The target is a gamma-glutamylcyclotransferase from Actinomycetota, possibly a single domain of the full protein. Its sequence is: MANETRLLFAYDALLDPDTLRGVAPGAEFFLVAHYPETRMEFVSTPAGPRPTLVKDPGHTVWGAVFKVPAGELDAVLAAAAADGRSPGHGDQRAVDREGNKHDCVFLVADGEPASPDPSYVEAMIRGARHWQLPAGWVIGLEDLVDDPLFT

The binding site combines a helical surface, part hydrophobic and part acidic, with neighbouring strands and loops. The binder is a nanobody (VHH) that starts as: EVQLVESGGGLVQPGGSLRLSCAASGRTSSVNFKGWYRQAPGKGRELVAGIYTSSGKTGYADSVKGRFTISRDNAKNTLYLQMNSLRPEDTAVYYCAFIGGPGDIPVDERSEYWGQGTLVTVSS

Modelled complex:
Amino acid sequence: MANETRLLFAYDALLDPDTLRGVAPGAEFFLVAHYPETRMEFVSTPAGPRPTLVKDPGHTVWGAVFKVPAGELDAVLAAAAADGRSPGHGDQRAVDREGNKHDCVFLVADGEPASPDPSYVEAMIRGARHWQLPAGWVIGLEDLVDDPLFT
Amino acid sequence: EVQLVESGGGLVQPGGSLRLSCAASGRTSSVNFKGWYRQAPGKGRELVAGIYTSSGKTGYADSVKGRFTISRDNAKNTLYLQMNSLRPEDTAVYYCAFIGGPGDIPVDERSEYWGQGTLVTVSS
Repeated sequence: MANETRLLFAYDALLDPDTLRGVAPGAEFFLVAHYPETRMEFVSTPAGPRPTLVKDPGHTVWGAVFKVPAGELDAVLAAAAADGRSPGHGDQRAVDREGNKHDCVFLVADGEPASPDPSYVEAMIRGARHWQLPAGWVIGLEDLVDDPLFT
Repeated sequence: EVQLVESGGGLVQPGGSLRLSCAASGRTSSVNFKGWYRQAPGKGRELVAGIYTSSGKTGYADSVKGRFTISRDNAKNTLYLQMNSLRPEDTAVYYCAFIGGPGDIPVDERSEYWGQGTLVTVSS
């Protein structure tokens, strides 16, 4: 069966391999990328504070791109909806370390500004370290939690 | 480009003190972390203490908590490590590092800057 895979750009807790496997066991890591002209911030949702992307020229957000079977991507989107998140709509593409551009699904949330939830950020940190996102990006995430150097 | 120069290392008896300095030159406005690392003979480099530049939060390895204090002088672009109650296990080459935040375009992932190191020897 010629089954379609889709690209997911993850910058949230789905970066954590255990978290991603829980909803998309067939997902495969593709590459590290960043989403340009964009910054990350945290907003309140009924499920707690969640990260989102907002347009911001001159800035970028780092993450990882995964190849996800289409049926499992549906599960990711359903879990995201229950978590107060939905597919984002942007005019940019994820850019890999070689400068190549990829059309990806990515998740956003709407809400009022909120302080990050430390346990949620810890999942982001585990993923960012695991996939070797830039050291300065990992450090920025670490600064969001109590005692960030050694968590 | 940022250049870092460590100083203040030397030979000290157990229980003694040293103060390390790391003088930085060049553009440091994008740096989001400044830290001290050490590498003992035959071992990997380990983080000893650090400062997140935006929040000012500091952190320490368990092995040095209560004995070492990291501080900075932003006007002099200098990072310090005050090392008290030194032990033979603290013997290592100490490196300072400045790590930039990669949230700007154009992207440069080589935003890690390291000094050449300064040797601290605590003789037993």

On the target's helical side lie Gly136, Trp137, Ile139, Glu142 and Asp143, while its strands contribute His34, Thr60 and Trp62. Numbering runs sequentially along each chain, without an antibody scheme. All structures and binding effects described here are computed predictions, not measurements. Each variant makes two swaps in the parent, the best binder so far, so an outcome belongs to the pair.

For binding to the target, Phe33Tyr/Pro102Val is predicted to be very harmful. In the parent, Phe33 of CDR1 rests on target Ile139 and Leu149. Pro102 of CDR3 nestles against target Trp62, Pro134, Gly136 and Trp137, with a backbone hydrogen bond to Trp62. The variant cannot be placed reliably. A hydroxyl may suit the hydrophobic patch poorly, and valine may fit the tryptophans less well than a proline ring.

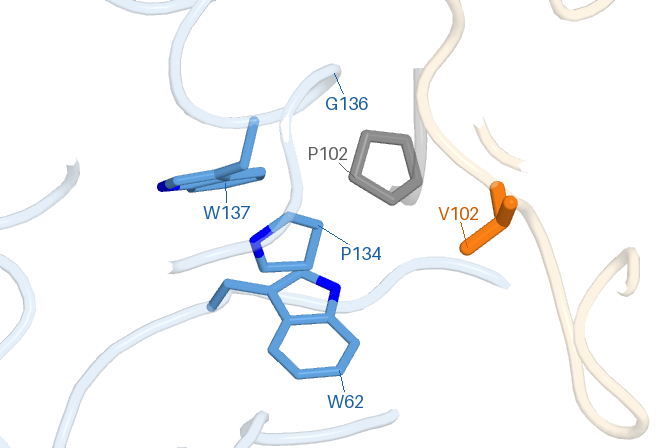
Pro102Val laid onto the parent's pose, with the old side chain gray, the new one orange, and target Trp62, Pro134, Gly136 and Trp137 blue. Throughout, dashed lines are the polar contacts of just the one model drawn; the discussion ignores those that don't recur across predictions.

According to the prediction, the Ser30Asn/Arg110Lys variant binds better than the parent. Neither position, in CDR1 and CDR3 respectively, holds a steady target contact before or after. Binder Asn32 gains packing against target Ile139, so the benefit may be indirect, through a shift in CDR1. Both swaps carry forward.

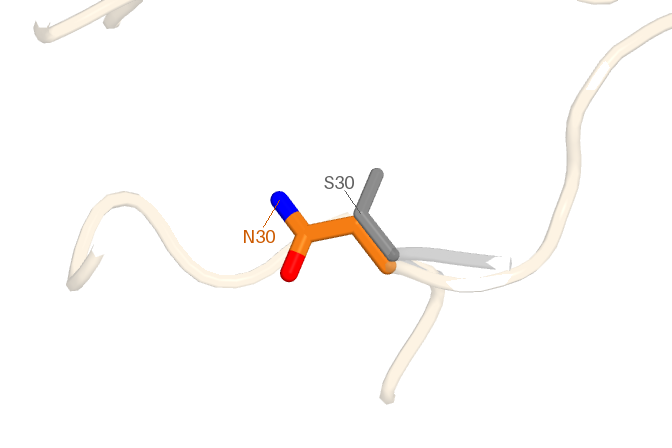
Ser30Asn, with no target residue close enough to draw.

Our model estimates that Gly59Pro/Pro102Lys greatly diminishes binding. Binder Gly59, in CDR2, only grazes target Leu149 and Phe150, and the variant has no dependable pose. Proline may strain the backbone there, while lysine at 102 would put a long, charged chain where a compact ring meets the target's tryptophans.

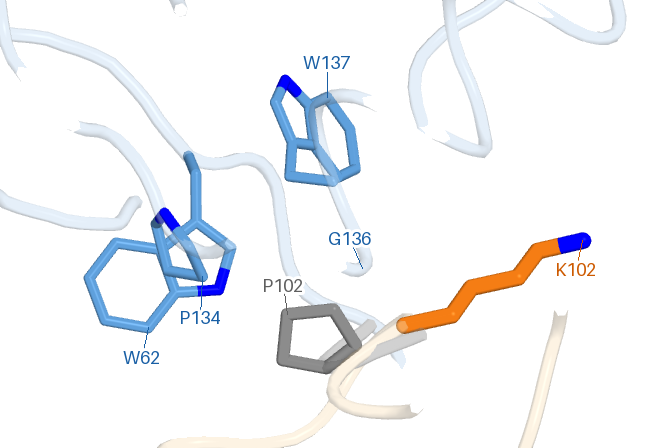
Pro102Lys beside target Trp62, Pro134, Gly136 and Trp137.

Swapped into the parent, Lys57Phe/Gly103Thr severely impairs predicted binding. Lys57 of CDR2 hydrogen-bonds to the backbone of target Asp143 and Val145 and lies against Pro148, while Gly103 of CDR3 bonds backbone to backbone with target Thr60. The new contacts are uncertain, but a phenyl ring cannot donate lysine's hydrogen bonds, and threonine may crowd the target strand.

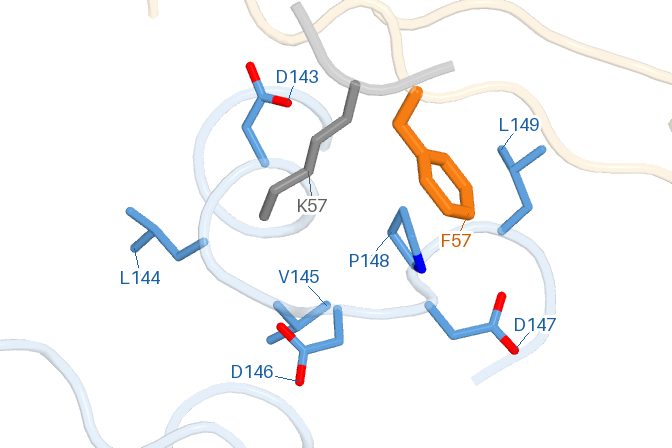
Lys57Phe beside the target stretch from Asp143 to Leu149.

Phe33Asn/Pro102Leu is expected to do great harm to binding. No trustworthy pose emerges. Asparagine gives up the aromatic surface that covers target Ile139 and Leu149. Leucine keeps binder position 102 hydrophobic, but may lack the shape and rigidity that proline brings.

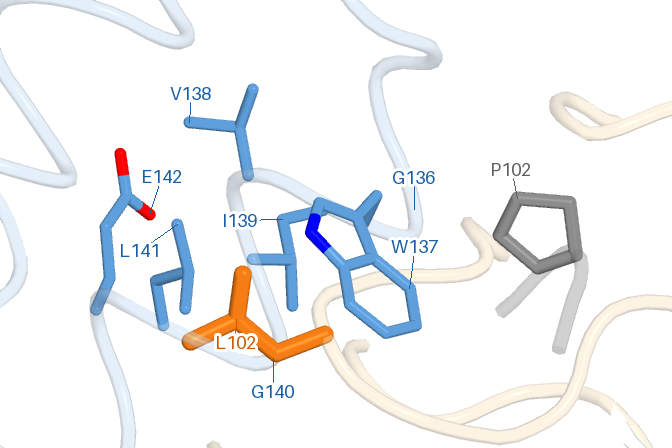
Pro102Leu laid onto the parent's pose, with target residues Gly136 to Glu142.

The Asn32Trp/Asp104Ser variant is predicted to bind worse than the parent. Binder Asn32 hydrogen-bonds to the backbone of target Gly136 and leans on Ile139. Tryptophan instead lies over target Gly136 and Gly140 without that bond, which suggests that bulk is a poor substitute. In CDR3, serine also loses Asp104's faint contact with target Gly58, His59 and Thr60.

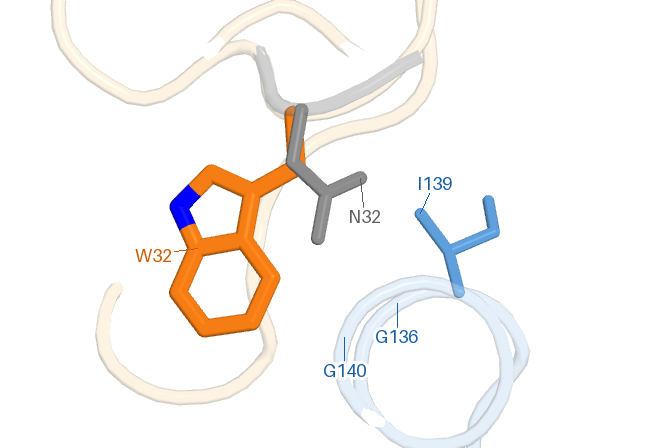
Asn32Trp beside target Gly136, Ile139 and Gly140.

By our model's estimate, Ser29Asp/Gly101Pro boosts binding. Binder position 29 has no steady contact either way, and 101 just brushes target Gly136 as either residue. Elsewhere, CDR3 loses its backbone hydrogen bonds to target Trp62 and Thr60, and its Ile105 leaves target Pro36, so the contacts do not explain the gain. Proline may stiffen the loop in a useful shape. This variant becomes the parent.

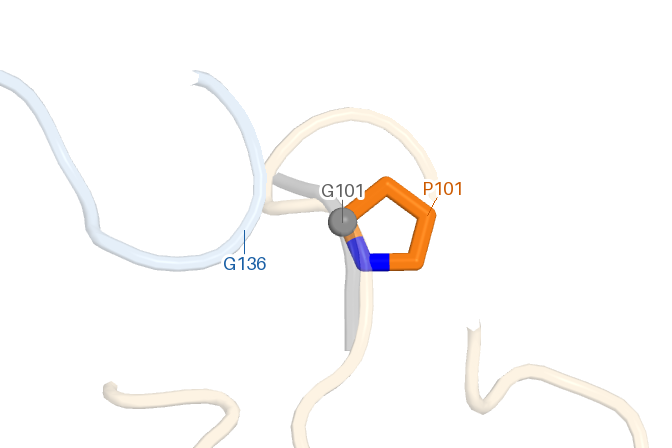
Gly101Pro beside target Gly136.

Introduced into this parent, Gly100Pro/Glu112Asp sharply weakens computed binding. In CDR3, Gly100 skims target Gly136 and Glu112 rests on target Ala135. The variant's placement is unresolved. A third consecutive proline may overconstrain the loop, and the shorter aspartate may fall short of Ala135.

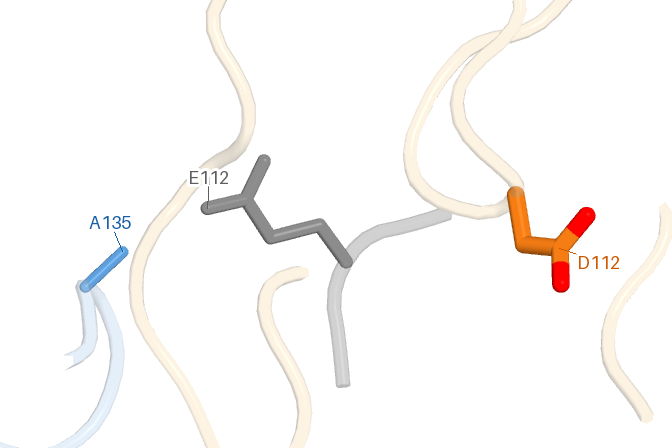
Glu112Asp laid onto the parent's pose, with target Ala135.

For modelled binding, Asn32Asp/Asp108Ser is very harmful. Binder residue 32 loses both its hydrogen bond to target Gly136 and its packing on Ile139, while position 108 in CDR3 has no lasting contact as either residue. Aspartate matches asparagine in size but cannot donate a hydrogen bond to a backbone carbonyl, a plausible reason for the loss.

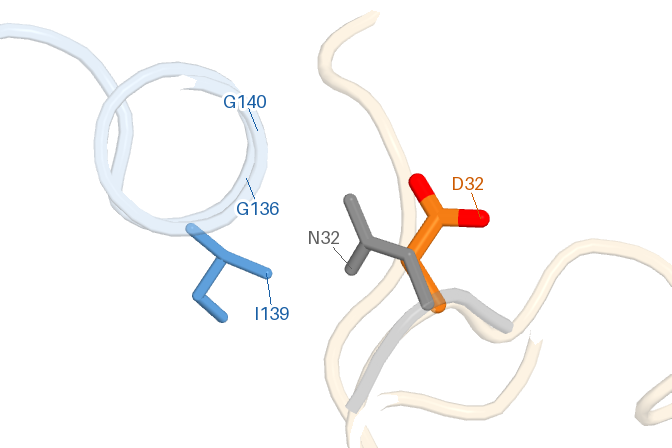
Asn32Asp beside target Gly136, Ile139 and Gly140.

The prediction has Gly100Ser/Asp108Gly binding better than the parent. Binder Ser100 touches target Gly136 as lightly as glycine does, and position 108 still has no steady partner. These contacts offer no explanation, though a change in CDR3's preferred shape is possible. Both swaps join the parent.

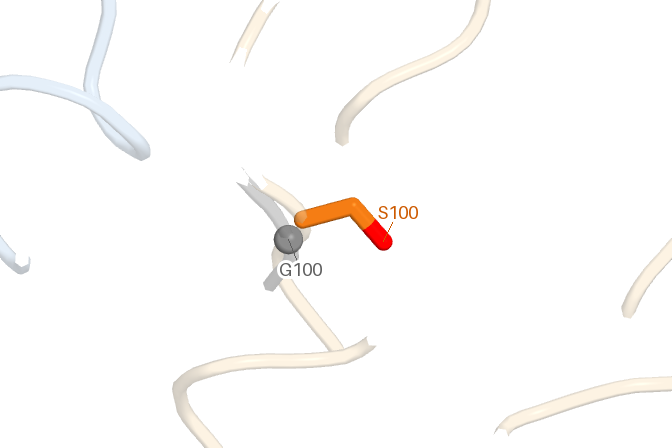
Gly100Ser, with no target residue near enough to draw.

Our model estimates that Ser55Asp/Gly103Lys strongly diminishes binding. Ser55 of CDR2 hydrogen-bonds to target Asp143, and binder Gly103 now sits lightly against target Thr60 and Trp62. With no reliable pose, the reasons are inferred: aspartate would face a like charge, and lysine may find no room beside the strand.

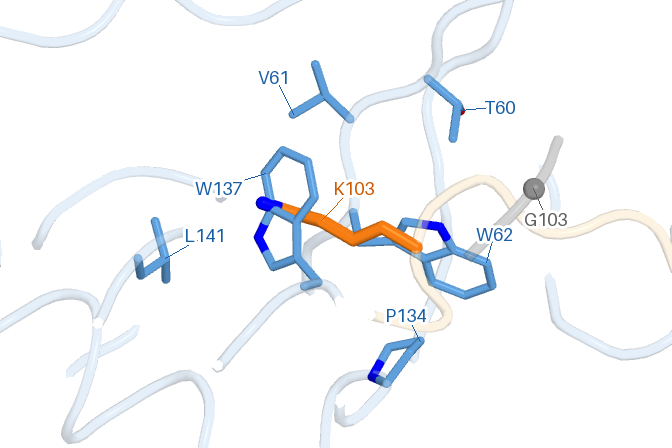
Gly103Lys laid onto the parent's pose, with target residues including Thr60, Trp62 and Trp137.

Swapped into the parent, Ser55Tyr/Pro101Lys badly impairs predicted binding. The model settles on no clear arrangement. Tyrosine is probably too long to reproduce serine's bond to target Asp143, and lysine removes any stiffening that proline supplies next to target Gly136.

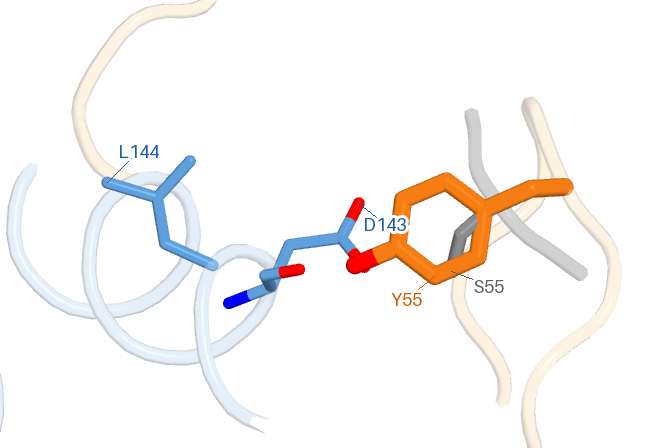
Ser55Tyr laid onto the parent's pose, with target Asp143 and Leu144.

Asn32Thr/Ile99Ala is computed to be highly damaging to binding. Ile99 of CDR3 covers target Ala135 and Ile139, on the helix that binder Asn32 also holds. The variant cannot be positioned with confidence. Alanine would leave a hydrophobic gap, and threonine may not reach the backbone of target Gly136.

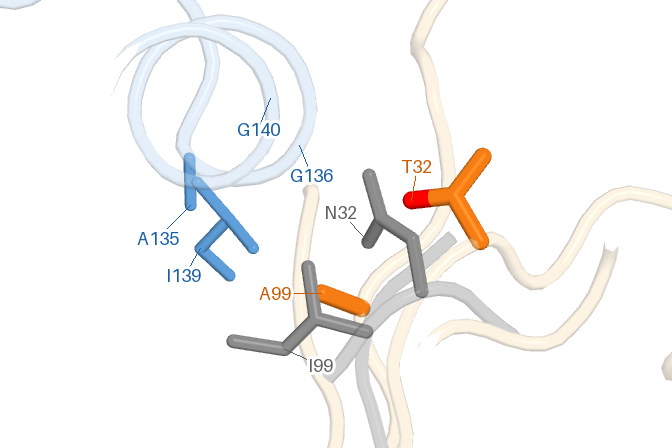
Asn32Thr/Ile99Ala beside target Ala135, Gly136, Ile139 and Gly140.

According to the prediction, Gly103Met/Asp104Phe binds far worse than the parent. Binder Asp104 now lies against target His34, close to the like charge of Glu37. Removing that charge might look attractive, but the variant yields no credible pose. Two bulky side chains may be more than this part of CDR3 can accommodate.

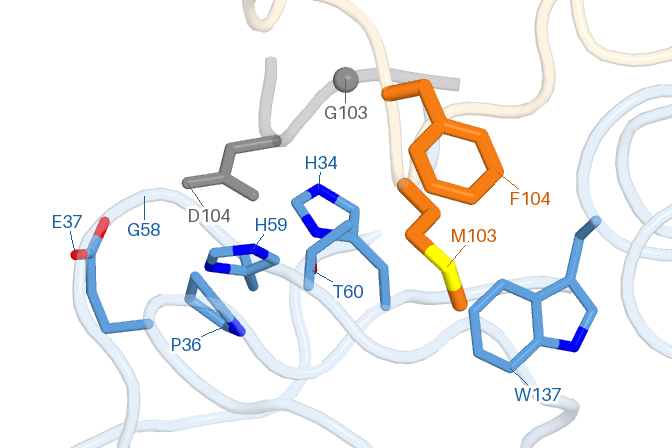
Gly103Met/Asp104Phe laid onto the parent's pose, with target residues including His34, Glu37 and Thr60.

In our model, Asn32Ile/Ile99Met diminishes binding by a wide margin. The new contacts are undetermined. Isoleucine has no side-chain donor for target Gly136, and flexible methionine may cover target Ala135 and Ile139 less snugly than the branched residue it replaces.

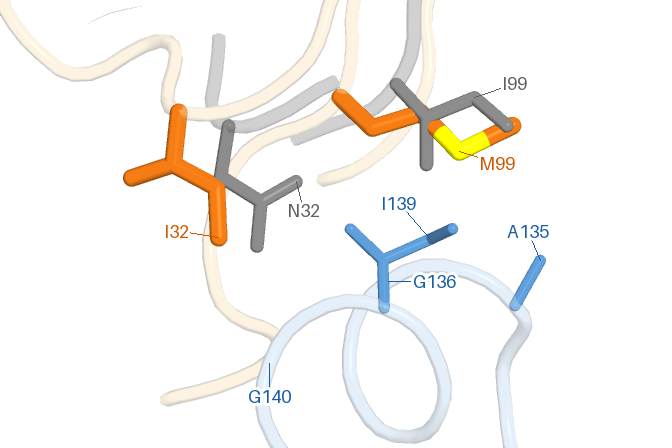
Asn32Ile/Ile99Met beside target Ala135, Gly136, Ile139 and Gly140.

Placed in the parent, Tyr52Asn/Asp104Gly greatly lowers expected binding. Tyr52 of CDR2 spans target Ile139, Glu142, Asp143 and Pro148, and hydrogen-bonds to Glu142. The variant lacks a convincing pose. Asparagine is probably too small to bridge that surface, and glycine leaves no side chain to meet target His34.

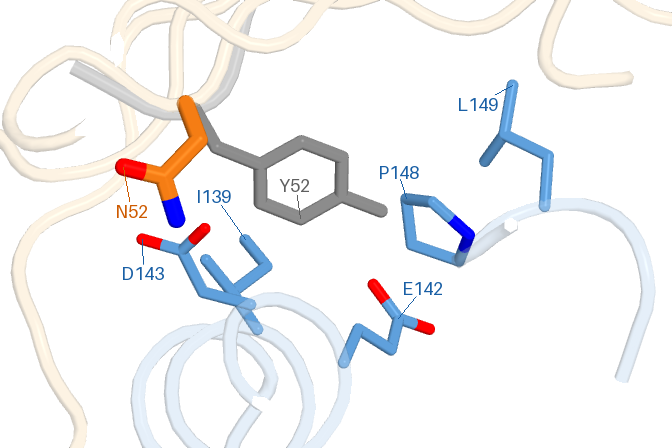
Tyr52Asn laid onto the parent's pose, with target Ile139, Glu142, Asp143, Pro148 and Leu149.

For binding to the target, Lys57Met/Asp104Thr is predicted to be harmful. Methionine rests on target Pro148 but forfeits lysine's hydrogen bonds to the backbone of Asp143 and Val145. Threonine removes the charge near target Glu37 and contacts Thr60 instead of His34. The new packing and charge relief apparently do not repay what is lost.

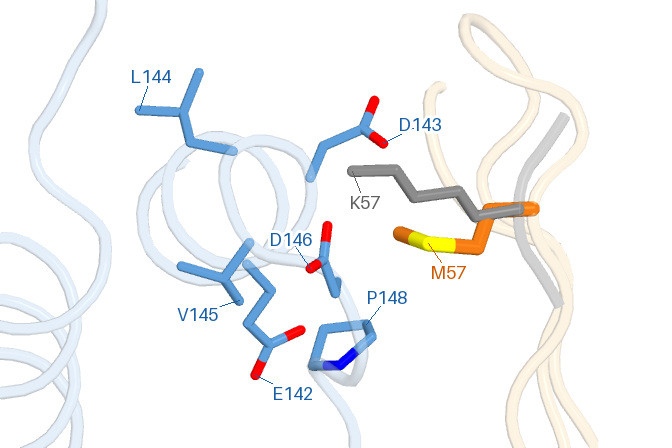
Lys57Met beside target residues Glu142 to Asp146, and Pro148.

The Asn32Gln/Phe33Met variant is modelled as binding far worse than the parent, with no well-defined pose. Glutamine keeps the amide, but its extra length may misalign it with target Gly136. Methionine stays hydrophobic but lacks the flat ring that meets target Ile139.

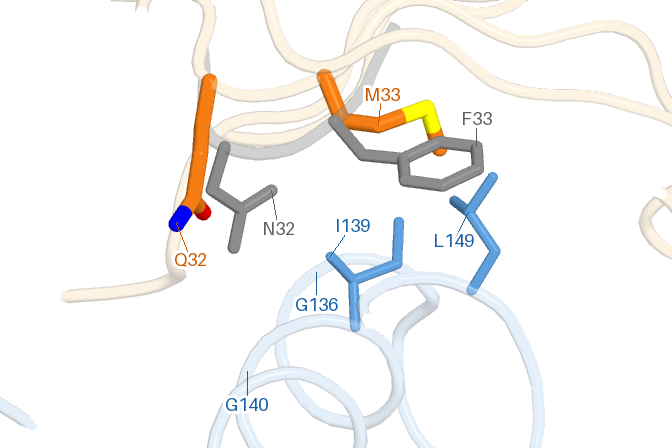
Asn32Gln/Phe33Met beside target Gly136, Ile139, Gly140 and Leu149.

The best design overall carries Ser29Asp/Ser30Asn/Gly100Ser/Gly101Pro/Asp108Gly/Arg110Lys. It is predicted to bind far better than the start, through a confidently modelled interface. Its sequence is: EVQLVESGGGLVQPGGSLRLSCAASGRTDNVNFKGWYRQAPGKGRELVAGIYTSSGKTGYADSVKGRFTISRDNAKNTLYLQMNSLRPEDTAVYYCAFISPPGDIPVGEKSEYWGQGTLVTVSS

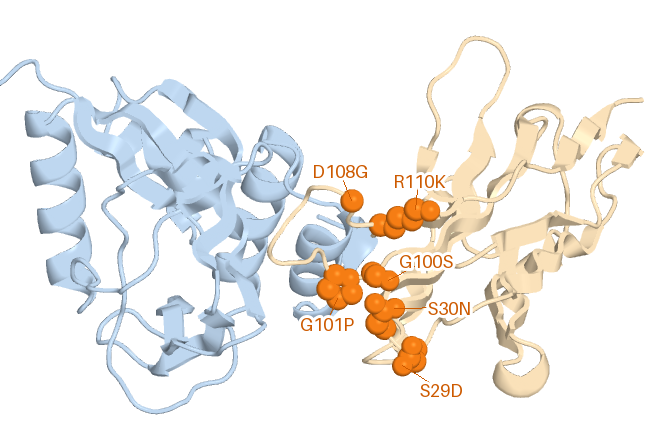
The final complex, with the target pale blue, the binder pale orange, and side chains that differ from the start as orange spheres.

The predictions favor a binder that surrounds target Ile139 with aromatic rings at 33 and 52 and a branched hydrophobic side chain at 99, while framework Leu47 covers target Leu149 and a compact proline at 102 meets target Trp62 and Trp137. They also favor well-placed hydrogen-bond donors: binder Asn32 for the backbone of target Gly136, Tyr52 for target Glu142, Ser55 for target Asp143, and Lys57 for the backbone of target Asp143 and Val145. Binder Gly103 and Asp104 are best kept, despite the nearby target Glu37.

Because swaps come in pairs, each preference is an inference. The predicted gains come from CDR1 and CDR3 positions with little or no target contact, although some variants that alter such positions fare badly. The changes to avoid are removing those donors, adding bulk at binder 103, placing an acid opposite target Asp143, and replacing the closely fitted side chains at binder 33, 52, 99 and 102.